Editing a nanobody against Protein C10

The target is Protein C10 from Neoptera, possibly a single domain of it: MTGLPIFTPEIAKAVLTDILTALNTPENTQKLTEAKENSGNEMLKMMQFVFPIVVQIEMDVIKNYGFSESREGTVQFVKLLRTLEREDPEVAQLHSQVRSYFLPPVLNSHINCSTEASL

The starting nanobody, numbered sequentially along its chain: QVQLVESGGGLVQAGGSLRLSCAASGNIFKIIVMGWYRQTPGSQRELVATIILPRGSKAGNTNYVDSVKGRFTISGDNAKNTVYLQMSSLKPEDTAVYYCNLNQNNYNPGESIEYWGQGTQVTVSS

The two are predicted to dock like this:
Amino acid sequence: MTGLPIFTPEIAKAVLTDILTALNTPENTQKLTEAKENSGNEMLKMMQFVFPIVVQIEMDVIKNYGFSESREGTVQFVKLLRTLEREDPEVAQLHSQVRSYFLPPVLNSHINCSTEASL
Amino acid sequence: QVQLVESGGGLVQAGGSLRLSCAASGNIFKIIVMGWYRQTPGSQRELVATIILPRGSKAGNTNYVDSVKGRFTISGDNAKNTVYLQMSSLKPEDTAVYYCNLNQNNYNPGESIEYWGQGTQVTVSS
Repeated sequence: MTGLPIFTPEIAKAVLTDILTALNTPENTQKLTEAKENSGNEMLKMMQFVFPIVVQIEMDVIKNYGFSESREGTVQFVKLLRTLEREDPEVAQLHSQVRSYFLPPVLNSHINCSTEASL
Repeated sequence: QVQLVESGGGLVQAGGSLRLSCAASGNIFKIIVMGWYRQTPGSQRELVATIILPRGSKAGNTNYVDSVKGRFTISGDNAKNTVYLQMSSLKPEDTAVYYCNLNQNNYNPGESIEYWGQGTQVTVSS
């Protein structure tokens, strides 16, 4: 047994924690706040202007863990997470926090206690 | 594109101690497994010890082959991607070439990539 485990809850938690840390830097907080303000209260405008920023931050983090800095890398990351979050509540909670960055402020305030999140 | 640099091997009397070091450089991901294997002529490489090195946090889980438990200790310096093997209470049967190993995952397309050092001789005289 010479290799790493393929993708464990411990690895998933480390990656998700790094994504959340990156999202909360002063630089990224400012970018996201400006994008949200420029989007107004429109959920689809947030997806157009906020979503690409969050995805790029995700890609910048996950590349350091062995995922491609690409759509394919992001898809693989989410695919592996979905398997784990059904078995590990902490993975699910962290992933939910990341996913909340893809929602308009109104939707976030209504569903922040809910676990019904999808990417 | 990863290089492993080993040091610390040599000749020691039975009951003595040695400390092996292995430093990794190159394109190293934030979570890797490093460790040591050993080999005598005519035998397969045997796992000795491994450690998970999560960069920016404390070293992770260790694993040892039964024959070295209580005598060998693996540790890591996560900031330097360096692993150490403290070998104590050495026996003649510990005589072998010790190889440093690094494994990391490439999730696209989903493979584990292994790197090996050149090996360092450890000789335990009776």

Every structure and binding outcome here comes from prediction, and none has been measured.

Problem 1. The nanobody's Arg55 goes to Lys in CDR2, with Asn106 to Val and Ser112 to Arg in CDR3. Arg55 has no stable contact, while Asn106 and Ser112 graze target Gly66 and Gly3, respectively. Would this variant improve on the starting design?

Solution. Yes, it is a predicted improvement and becomes the parent, the design on which further edits are made. The pose shifts, and Val106 rests against target Pro5 and forms a backbone hydrogen bond with target Gly66. Lys55 and Arg112 find no lasting partner. Valine's nonpolar side chain and preference for an extended backbone may suit this spot, though the trial cannot separate the edits.

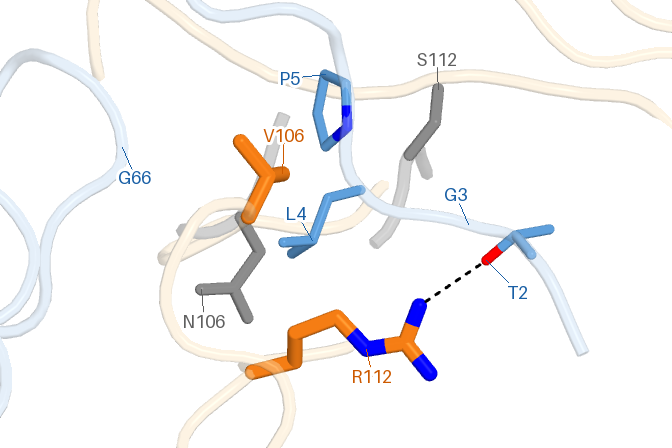
Asn106 to Val and Ser112 to Arg near target Gly3, Pro5 and Gly66, with old side chains gray, new ones orange and target residues blue. Only one of the repeated predictions is pictured each time, with dashes for its possible hydrogen bonds; the text counts only contacts that most of the models share.

Problem 2. In CDR1, Phe29 lies against target Lys63 and Asn64. Should Phe29 to Leu be avoided?

Solution. On this parent, yes: predicted binding drops, so Phe29 stays. Leu29 still meets target Asn64 but loses Lys63, perhaps because the smaller side chain cannot span both.

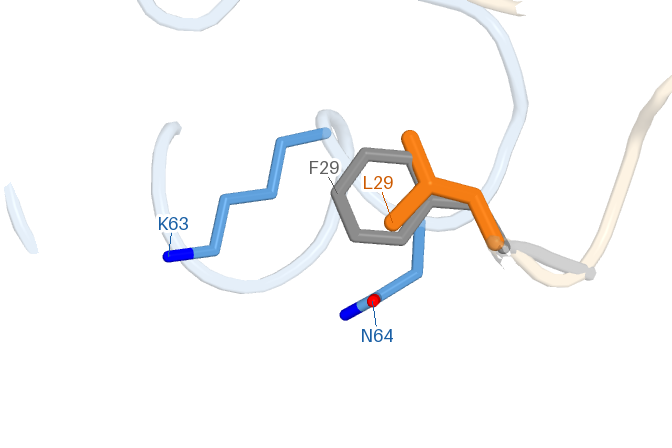
Phe29 to Leu beside target Lys63 and Asn64.

Problem 3. Val33 in CDR1 brushes target Pro5, and Pro54 in CDR2 has no regular partner. Is binding tighter or looser after Val33 to Ile and Pro54 to Val?

Solution. Looser, by prediction, and the parent stands. Ile33 now presses on target Pro5, while Val54 makes no consistent contact. These contacts do not explain the loss.

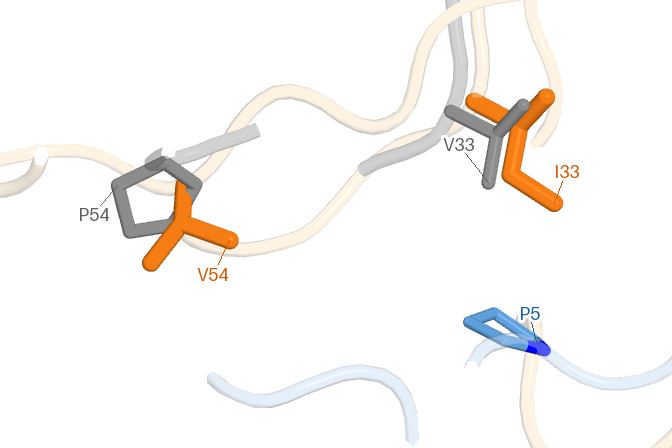
Val33 to Ile and Pro54 to Val, with target Pro5.

Problem 4. Ile31 in CDR1 sits against target Ile11 and Tyr65, and its backbone hydrogen-bonds to that of target Asn64. Would swapping the parent for the Ile31 to Leu variant help?

Solution. Yes, modelled binding improves, and Leu31 is carried forward. It keeps the same partners, while nanobody Pro54 gains target Ile11. Nanobody Phe29 eases away from target Lys63 and Asn64, and neighboring Lys30 loses a hydrogen bond to target Tyr65. Leucine branches farther from the backbone than isoleucine, which may fit this hydrophobic patch better.

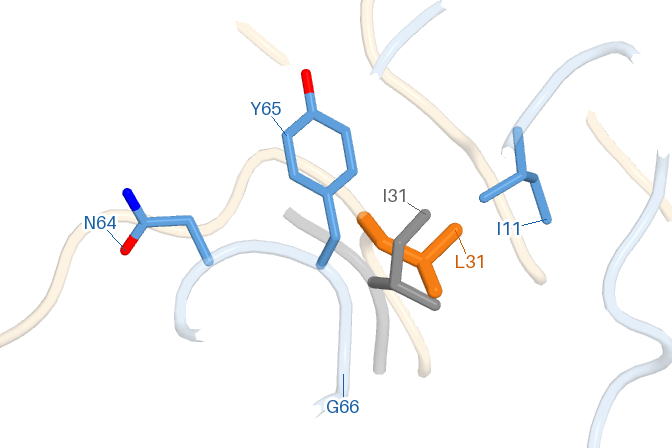
Ile31 to Leu among target Ile11, Asn64 and Tyr65.

Problem 5. Nanobody Leu31 covers target Ile11 and Tyr65, and nanobody Val106 meets target Pro5. Tyr107 in CDR3 nestles among target Pro5, Phe7, Tyr65, Gly66, Phe67 and Leu80. Should the combination of Leu31 to Thr, Val106 to Ile and Tyr107 to Ile be avoided?

Solution. Yes, predicted binding falls sharply, and the edits are dropped. No reliable pose emerges. Removing a large ring from one hydrophobic patch while adding polarity at another is a plausible cause.

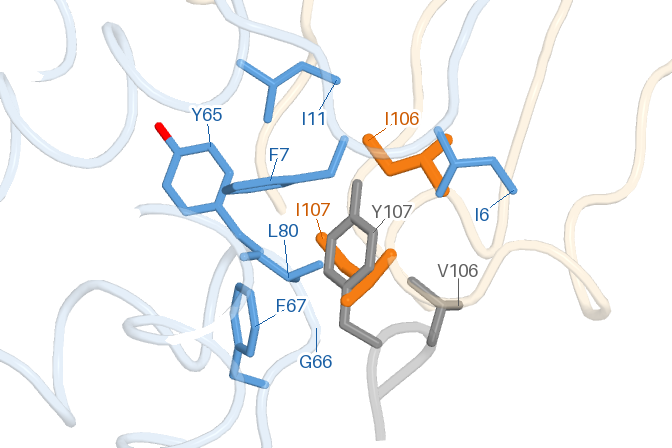
Tyr107 to Ile and Val106 to Ile, with target Phe7, Tyr65, Phe67 and Leu80.

Problem 6. Nanobody Pro54 and Val106 touch target Ile11 and Pro5, respectively. Glu111 in CDR3 hydrogen-bonds to target Ser68 but lies near the like charge of target Glu72. Tighter or looser after Pro54 to Thr, Val106 to Thr and Glu111 to Ser?

Solution. Much looser in the model, so the parent is kept. Thr106 retains valine's contacts, but Thr54 leaves target Ile11 and Ser111 only skims target Ser68. Any relief of charge repulsion seems outweighed by lost contacts or by placing a hydroxyl against a nonpolar surface.

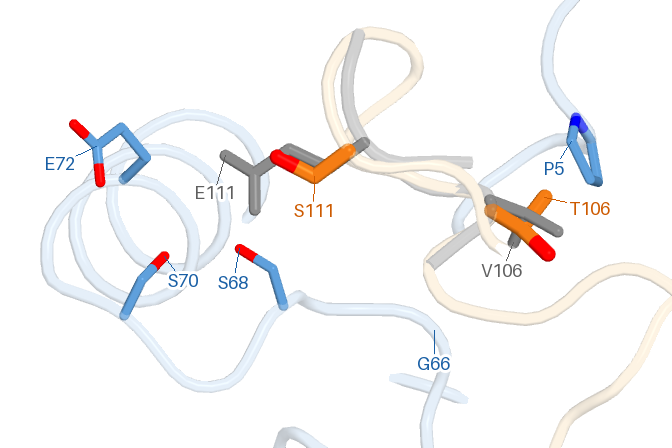
Val106 to Thr and Glu111 to Ser near target Pro5, Gly66, Ser68 and Glu72.

Problem 7. Lys30 in CDR1 forms a salt bridge with target Asp18, nanobody Pro54 touches target Ile11, and Asn105 in CDR3 meets target Ser68. Would Lys30 to Tyr, Pro54 to Leu and Asn105 to Gln make a better binder?

Solution. No, this is a large predicted setback and is discarded. In a shifted pose, Leu54 reaches target Glu10, Ile11, Ala14 and Tyr65, and Gln105 bonds to the backbone of target Ile6. However, neutral Tyr30 cannot form the salt bridge, and nanobody Leu31 loses its hold on target Asn64 and Tyr65. Those losses may matter more than the new contacts.

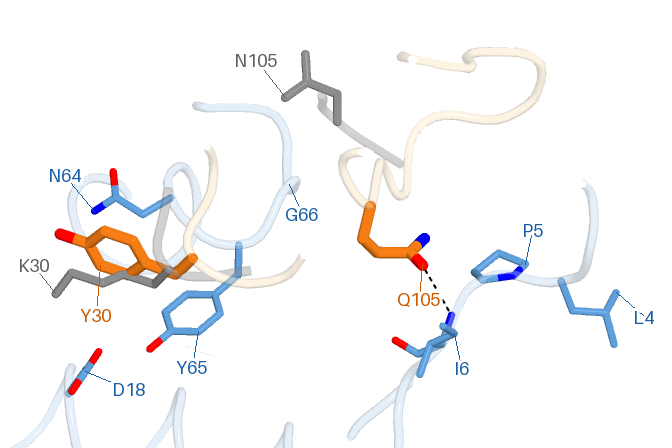
Lys30 to Tyr and Asn105 to Gln, with target Pro5, Ile6, Asp18 and Asn64.

Problem 8. Pro109 in CDR3 leans on target Leu4. Should Pro109 to Val be avoided?

Solution. Yes, computed binding drops steeply, and Pro109 stays. Val109 loses target Leu4, the pose moves, and nanobody Pro54 parts from target Ile11. Proline's ring restricts the backbone, so it probably shapes the loop as well as supplying a contact.

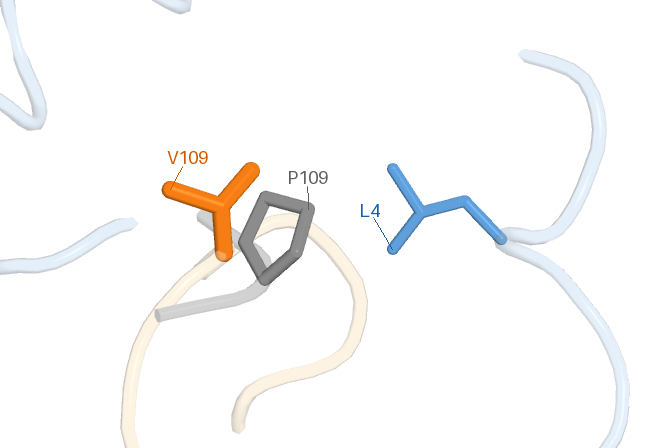
Pro109 to Val beside target Leu4.

Problem 9. Gly110 in CDR3 makes no sustained contact with the target. Tighter or looser after Gly110 to Ala?

Solution. Looser is the prediction, so glycine remains. Ala110 has no partner either, and although contacts with target Met1 appear elsewhere, nanobody Val106 loses its backbone bond to target Gly66. The loop may need a bend that glycine adopts more easily.

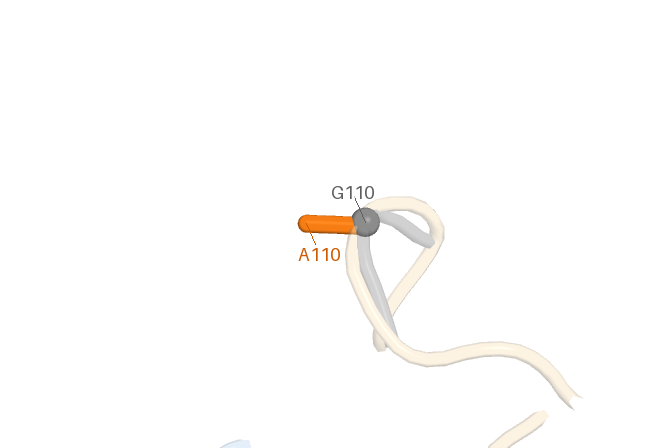
Gly110 to Ala, with the old nanobody laid onto the new pose.

Problem 10. In the current parent, nanobody Phe29 only grazes target Asn64. Would Phe29 to Leu improve the design in this setting?

Solution. No, it is a lateral change in predicted binding and is not kept. Leu29 grazes the same residue. Compared with the second trial, the ring is doing little, which may be why removing it costs so little.

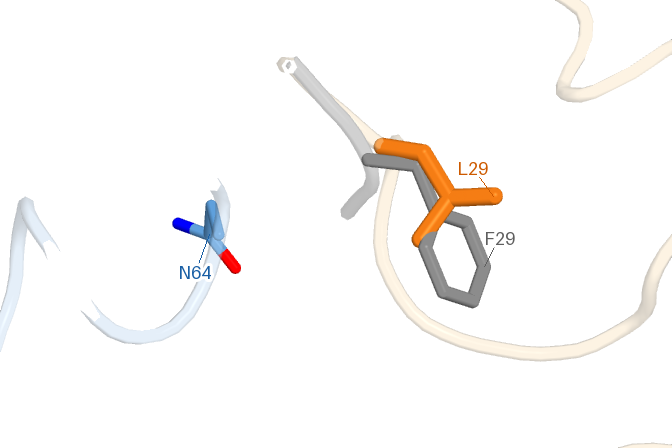
Phe29 to Leu next to target Asn64.

Problem 11. Nanobody Phe29 skims target Asn64, and nanobody Pro54 rests on target Ile11. Should pairing Phe29 to Leu with Pro54 to Val be avoided?

Solution. No, the pair boosts predicted binding and gives the new parent. Leu29 settles against target Asn64, and Val54 touches both target Ile11 and Tyr65. Nanobody Tyr37 and Arg112 gain hydrogen bonds to the backbone of target Met1, though CDR3 gives up some packing on target Tyr65 and Ser68. Since Leu29 alone was neutral, Val54 likely makes the difference, perhaps by covering more of the hydrophobic patch. Context seems to matter, as it found no partner in the third trial.

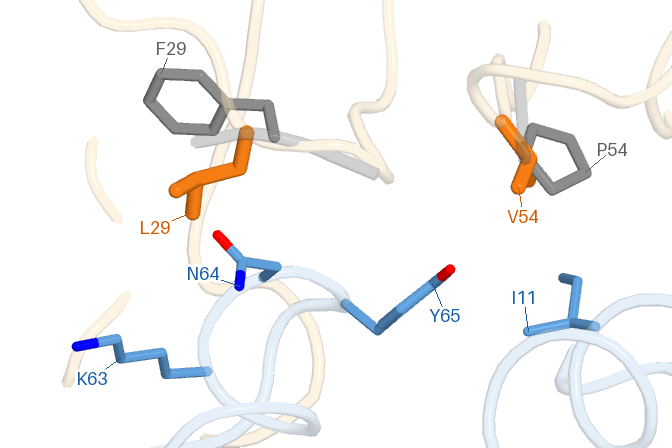
Pro54 to Val and Phe29 to Leu, with target Ile11, Lys63, Asn64 and Tyr65.

Problem 12. Glu114 in CDR3 has only a glancing contact with target Met1. Tighter or looser after Glu114 to Gln?

Solution. Neither, really, according to the model, and the parent is unchanged. Gln114 has no stable contact, suggesting that the charge at this peripheral position matters little.

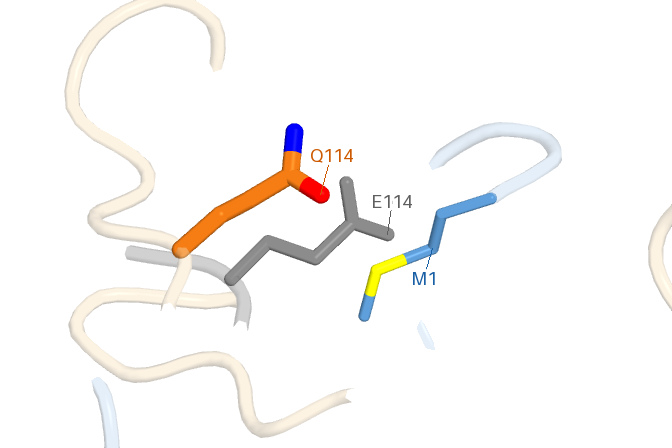
Glu114 to Gln, with target Met1.

Problem 13. Nanobody Leu31 lies on target Ile11 and Tyr65. In CDR3, Tyr107 sits by target Phe7, Phe67 and Leu80, and Glu114 brushes target Met1. Would Leu31 to Glu, Tyr107 to Glu and Glu114 to Asp improve on the parent?

Solution. No, the variant is a major computed setback and is set aside. It cannot be placed on the target with confidence. Burying carboxylates against nonpolar surfaces is costly, which could explain the result.

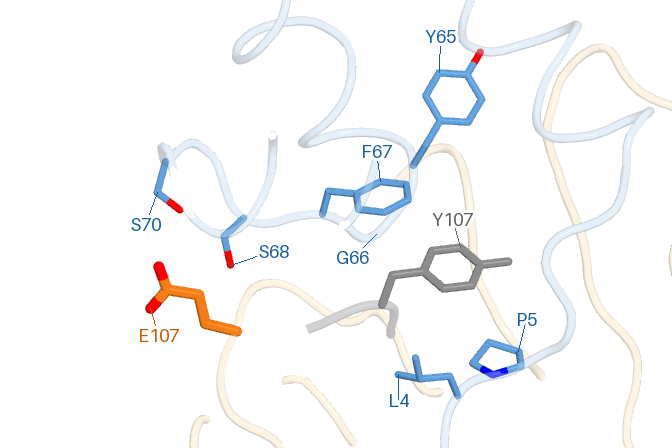
Tyr107 to Glu, overlaid on the parent's pose near target Pro5, Tyr65, Gly66 and Phe67.

Problem 14. Besides touching target Ile11 and Tyr65, nanobody Leu31 shares a backbone hydrogen bond with target Asn64. Should Leu31 to Tyr be avoided?

Solution. Yes, expected binding is far weaker, and Leu31 stays. Tyr31 lies against target Tyr65 and Gly66, giving up Ile11 and the bond to Asn64. Nanobody Val54 also loses target Ile11. The ring is probably too bulky for the space leucine fills.

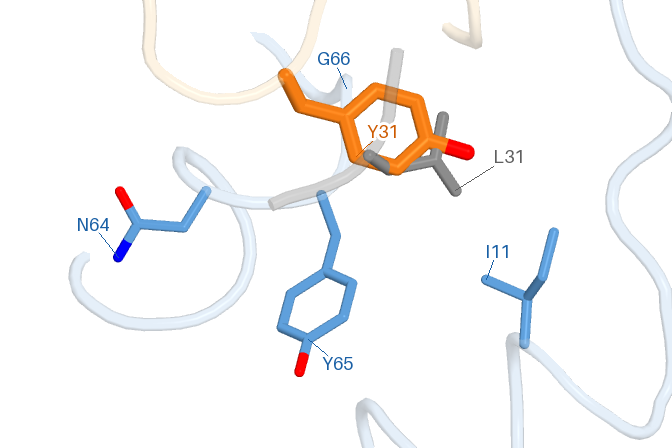
Leu31 to Tyr among target Ile11, Asn64, Tyr65 and Gly66.

Problem 15. Ser57 in CDR2 just reaches target Glu10. In CDR3, Tyr107 hydrogen-bonds to the target backbone at Ile6 and Gly66, and Arg112 does so at Met1. Tighter or looser after Ser57 to Ile, Tyr107 to Pro and Arg112 to Ile?

Solution. Far looser by prediction, with no trustworthy pose, so the parent holds. Proline lacks both tyrosine's aromatic ring and a backbone hydrogen-bond donor. That may be the trouble, though the other edits could contribute.

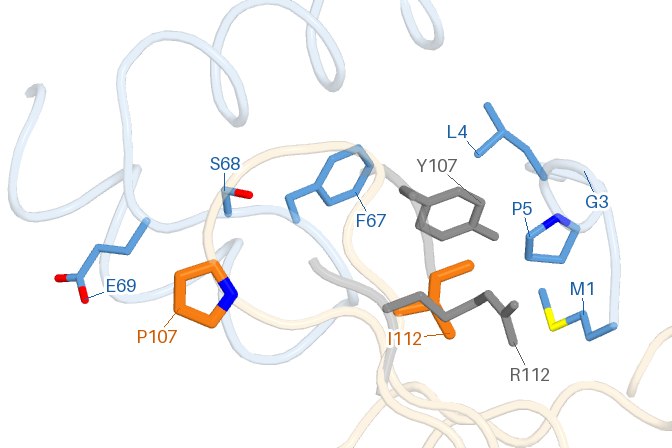
Tyr107 to Pro and Arg112 to Ile, overlaid on the parent's pose near target Met1, Pro5 and Phe67.

Problem 16. Along CDR3, Tyr107 contacts target Pro5, Phe7, Gly66, Phe67 and Leu80. Next to it, Asn108 bonds to the backbone of target Ser68, and nanobody Pro109 meets target Leu4. Would Tyr107 to Ile, Asn108 to Leu and Pro109 to Ser be an upgrade?

Solution. No, modelled binding suffers badly, and none is kept. Ile107 retains only target Phe7 and Phe67, Leu108 hardly reaches target Gln76, and Ser109 has no firm contact. Losing Pro109 was already costly alone, so the blame cannot be pinned on position 107.

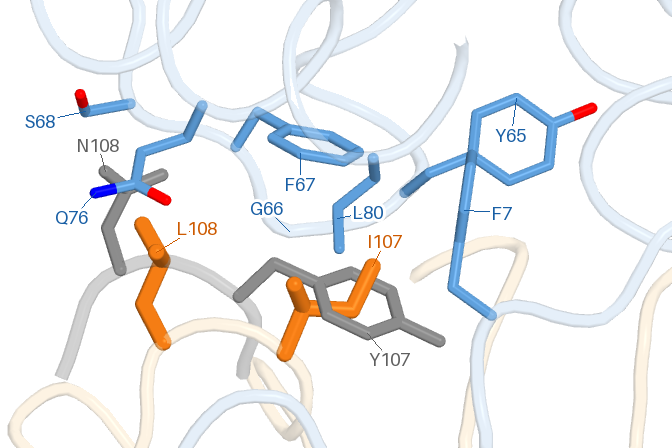
Tyr107 to Ile and Asn108 to Leu, with target Phe7, Phe67, Ser68 and Gln76.

Problem 17. Nanobody Lys30 pairs with target Asp18, while nanobody Tyr107 and Asn108 hold the target loop from Gly66 to Ser68. Should the set of Lys30 to Met, Tyr107 to His and Asn108 to Lys be avoided?

Solution. Yes, predicted binding plunges, and the parent remains. The pose is too uncertain to read. Methionine cannot make a salt bridge, and histidine is smaller and more polar than tyrosine, so both loops may lose their grip.

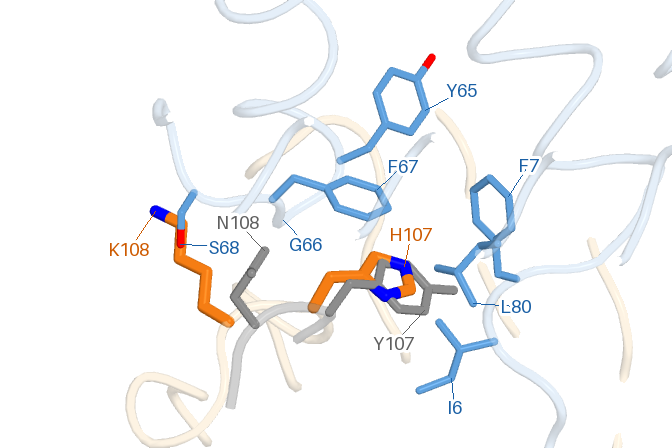
Tyr107 to His and Asn108 to Lys, with target Phe7, Phe67, Ser68 and Leu80.

Problem 18. Nanobody Val106 and Tyr107 both touch target Pro5 and pair their backbones with target Gly66. Tighter or looser after Val106 to Tyr and Tyr107 to Met?

Solution. Much looser, as computed, and the edits are not adopted. Tyr106 meets target Met1 and Ile6, and Met107 meets target Ile6, Phe7 and Phe67, but neither bonds to Gly66. Hydrophobic contact alone apparently cannot replace the original fit and backbone pairing.

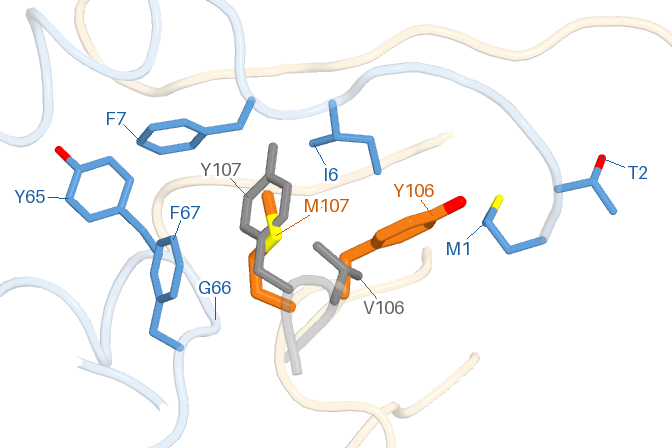
Tyr107 to Met and Val106 to Tyr near target Met1, Ile6, Phe7 and Gly66.

The best design is the parent from the eleventh trial, with a confidently modelled interface and far better predicted binding than the start. It carries Phe29 to Leu, Ile31 to Leu, Pro54 to Val, Arg55 to Lys, Asn106 to Val and Ser112 to Arg.

Its sequence is: QVQLVESGGGLVQAGGSLRLSCAASGNILKLIVMGWYRQTPGSQRELVATIILVKGSKAGNTNYVDSVKGRFTISGDNAKNTVYLQMSSLKPEDTAVYYCNLNQNVYNPGERIEYWGQGTQVTVSS

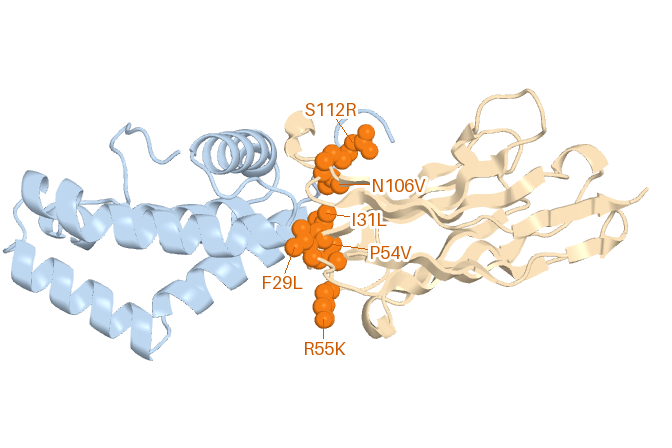
The final complex, with the target pale blue, the nanobody pale orange and side chains that differ from the start as orange spheres.

The predictions favor a binder that combines hydrophobic packing with backbone hydrogen bonds to target Asn64 and Gly66. In CDR3, that means a compact, nonpolar Val106 against target Pro5 and an aromatic Tyr107 among target Phe7, Phe67 and Leu80, with the nanobody's Pro109 and Gly110 probably setting the loop's shape. The target's Ile11 and Tyr65 patch appears to prefer modest aliphatic side chains, supplied by nanobody Leu31 and Val54, while target Asp18 is matched by the positive charge of nanobody Lys30. The best choice at binder position 29 depends on its surroundings, and position 114 tolerates losing its charge.

The predictions argue against a bulky ring at binder position 31 and against disturbing Pro109 or Gly110. They also disfavor replacing the nanobody's Tyr107 or Lys30, or putting polar groups on the hydrophobic patches, although those changes were only ever tried alongside other edits.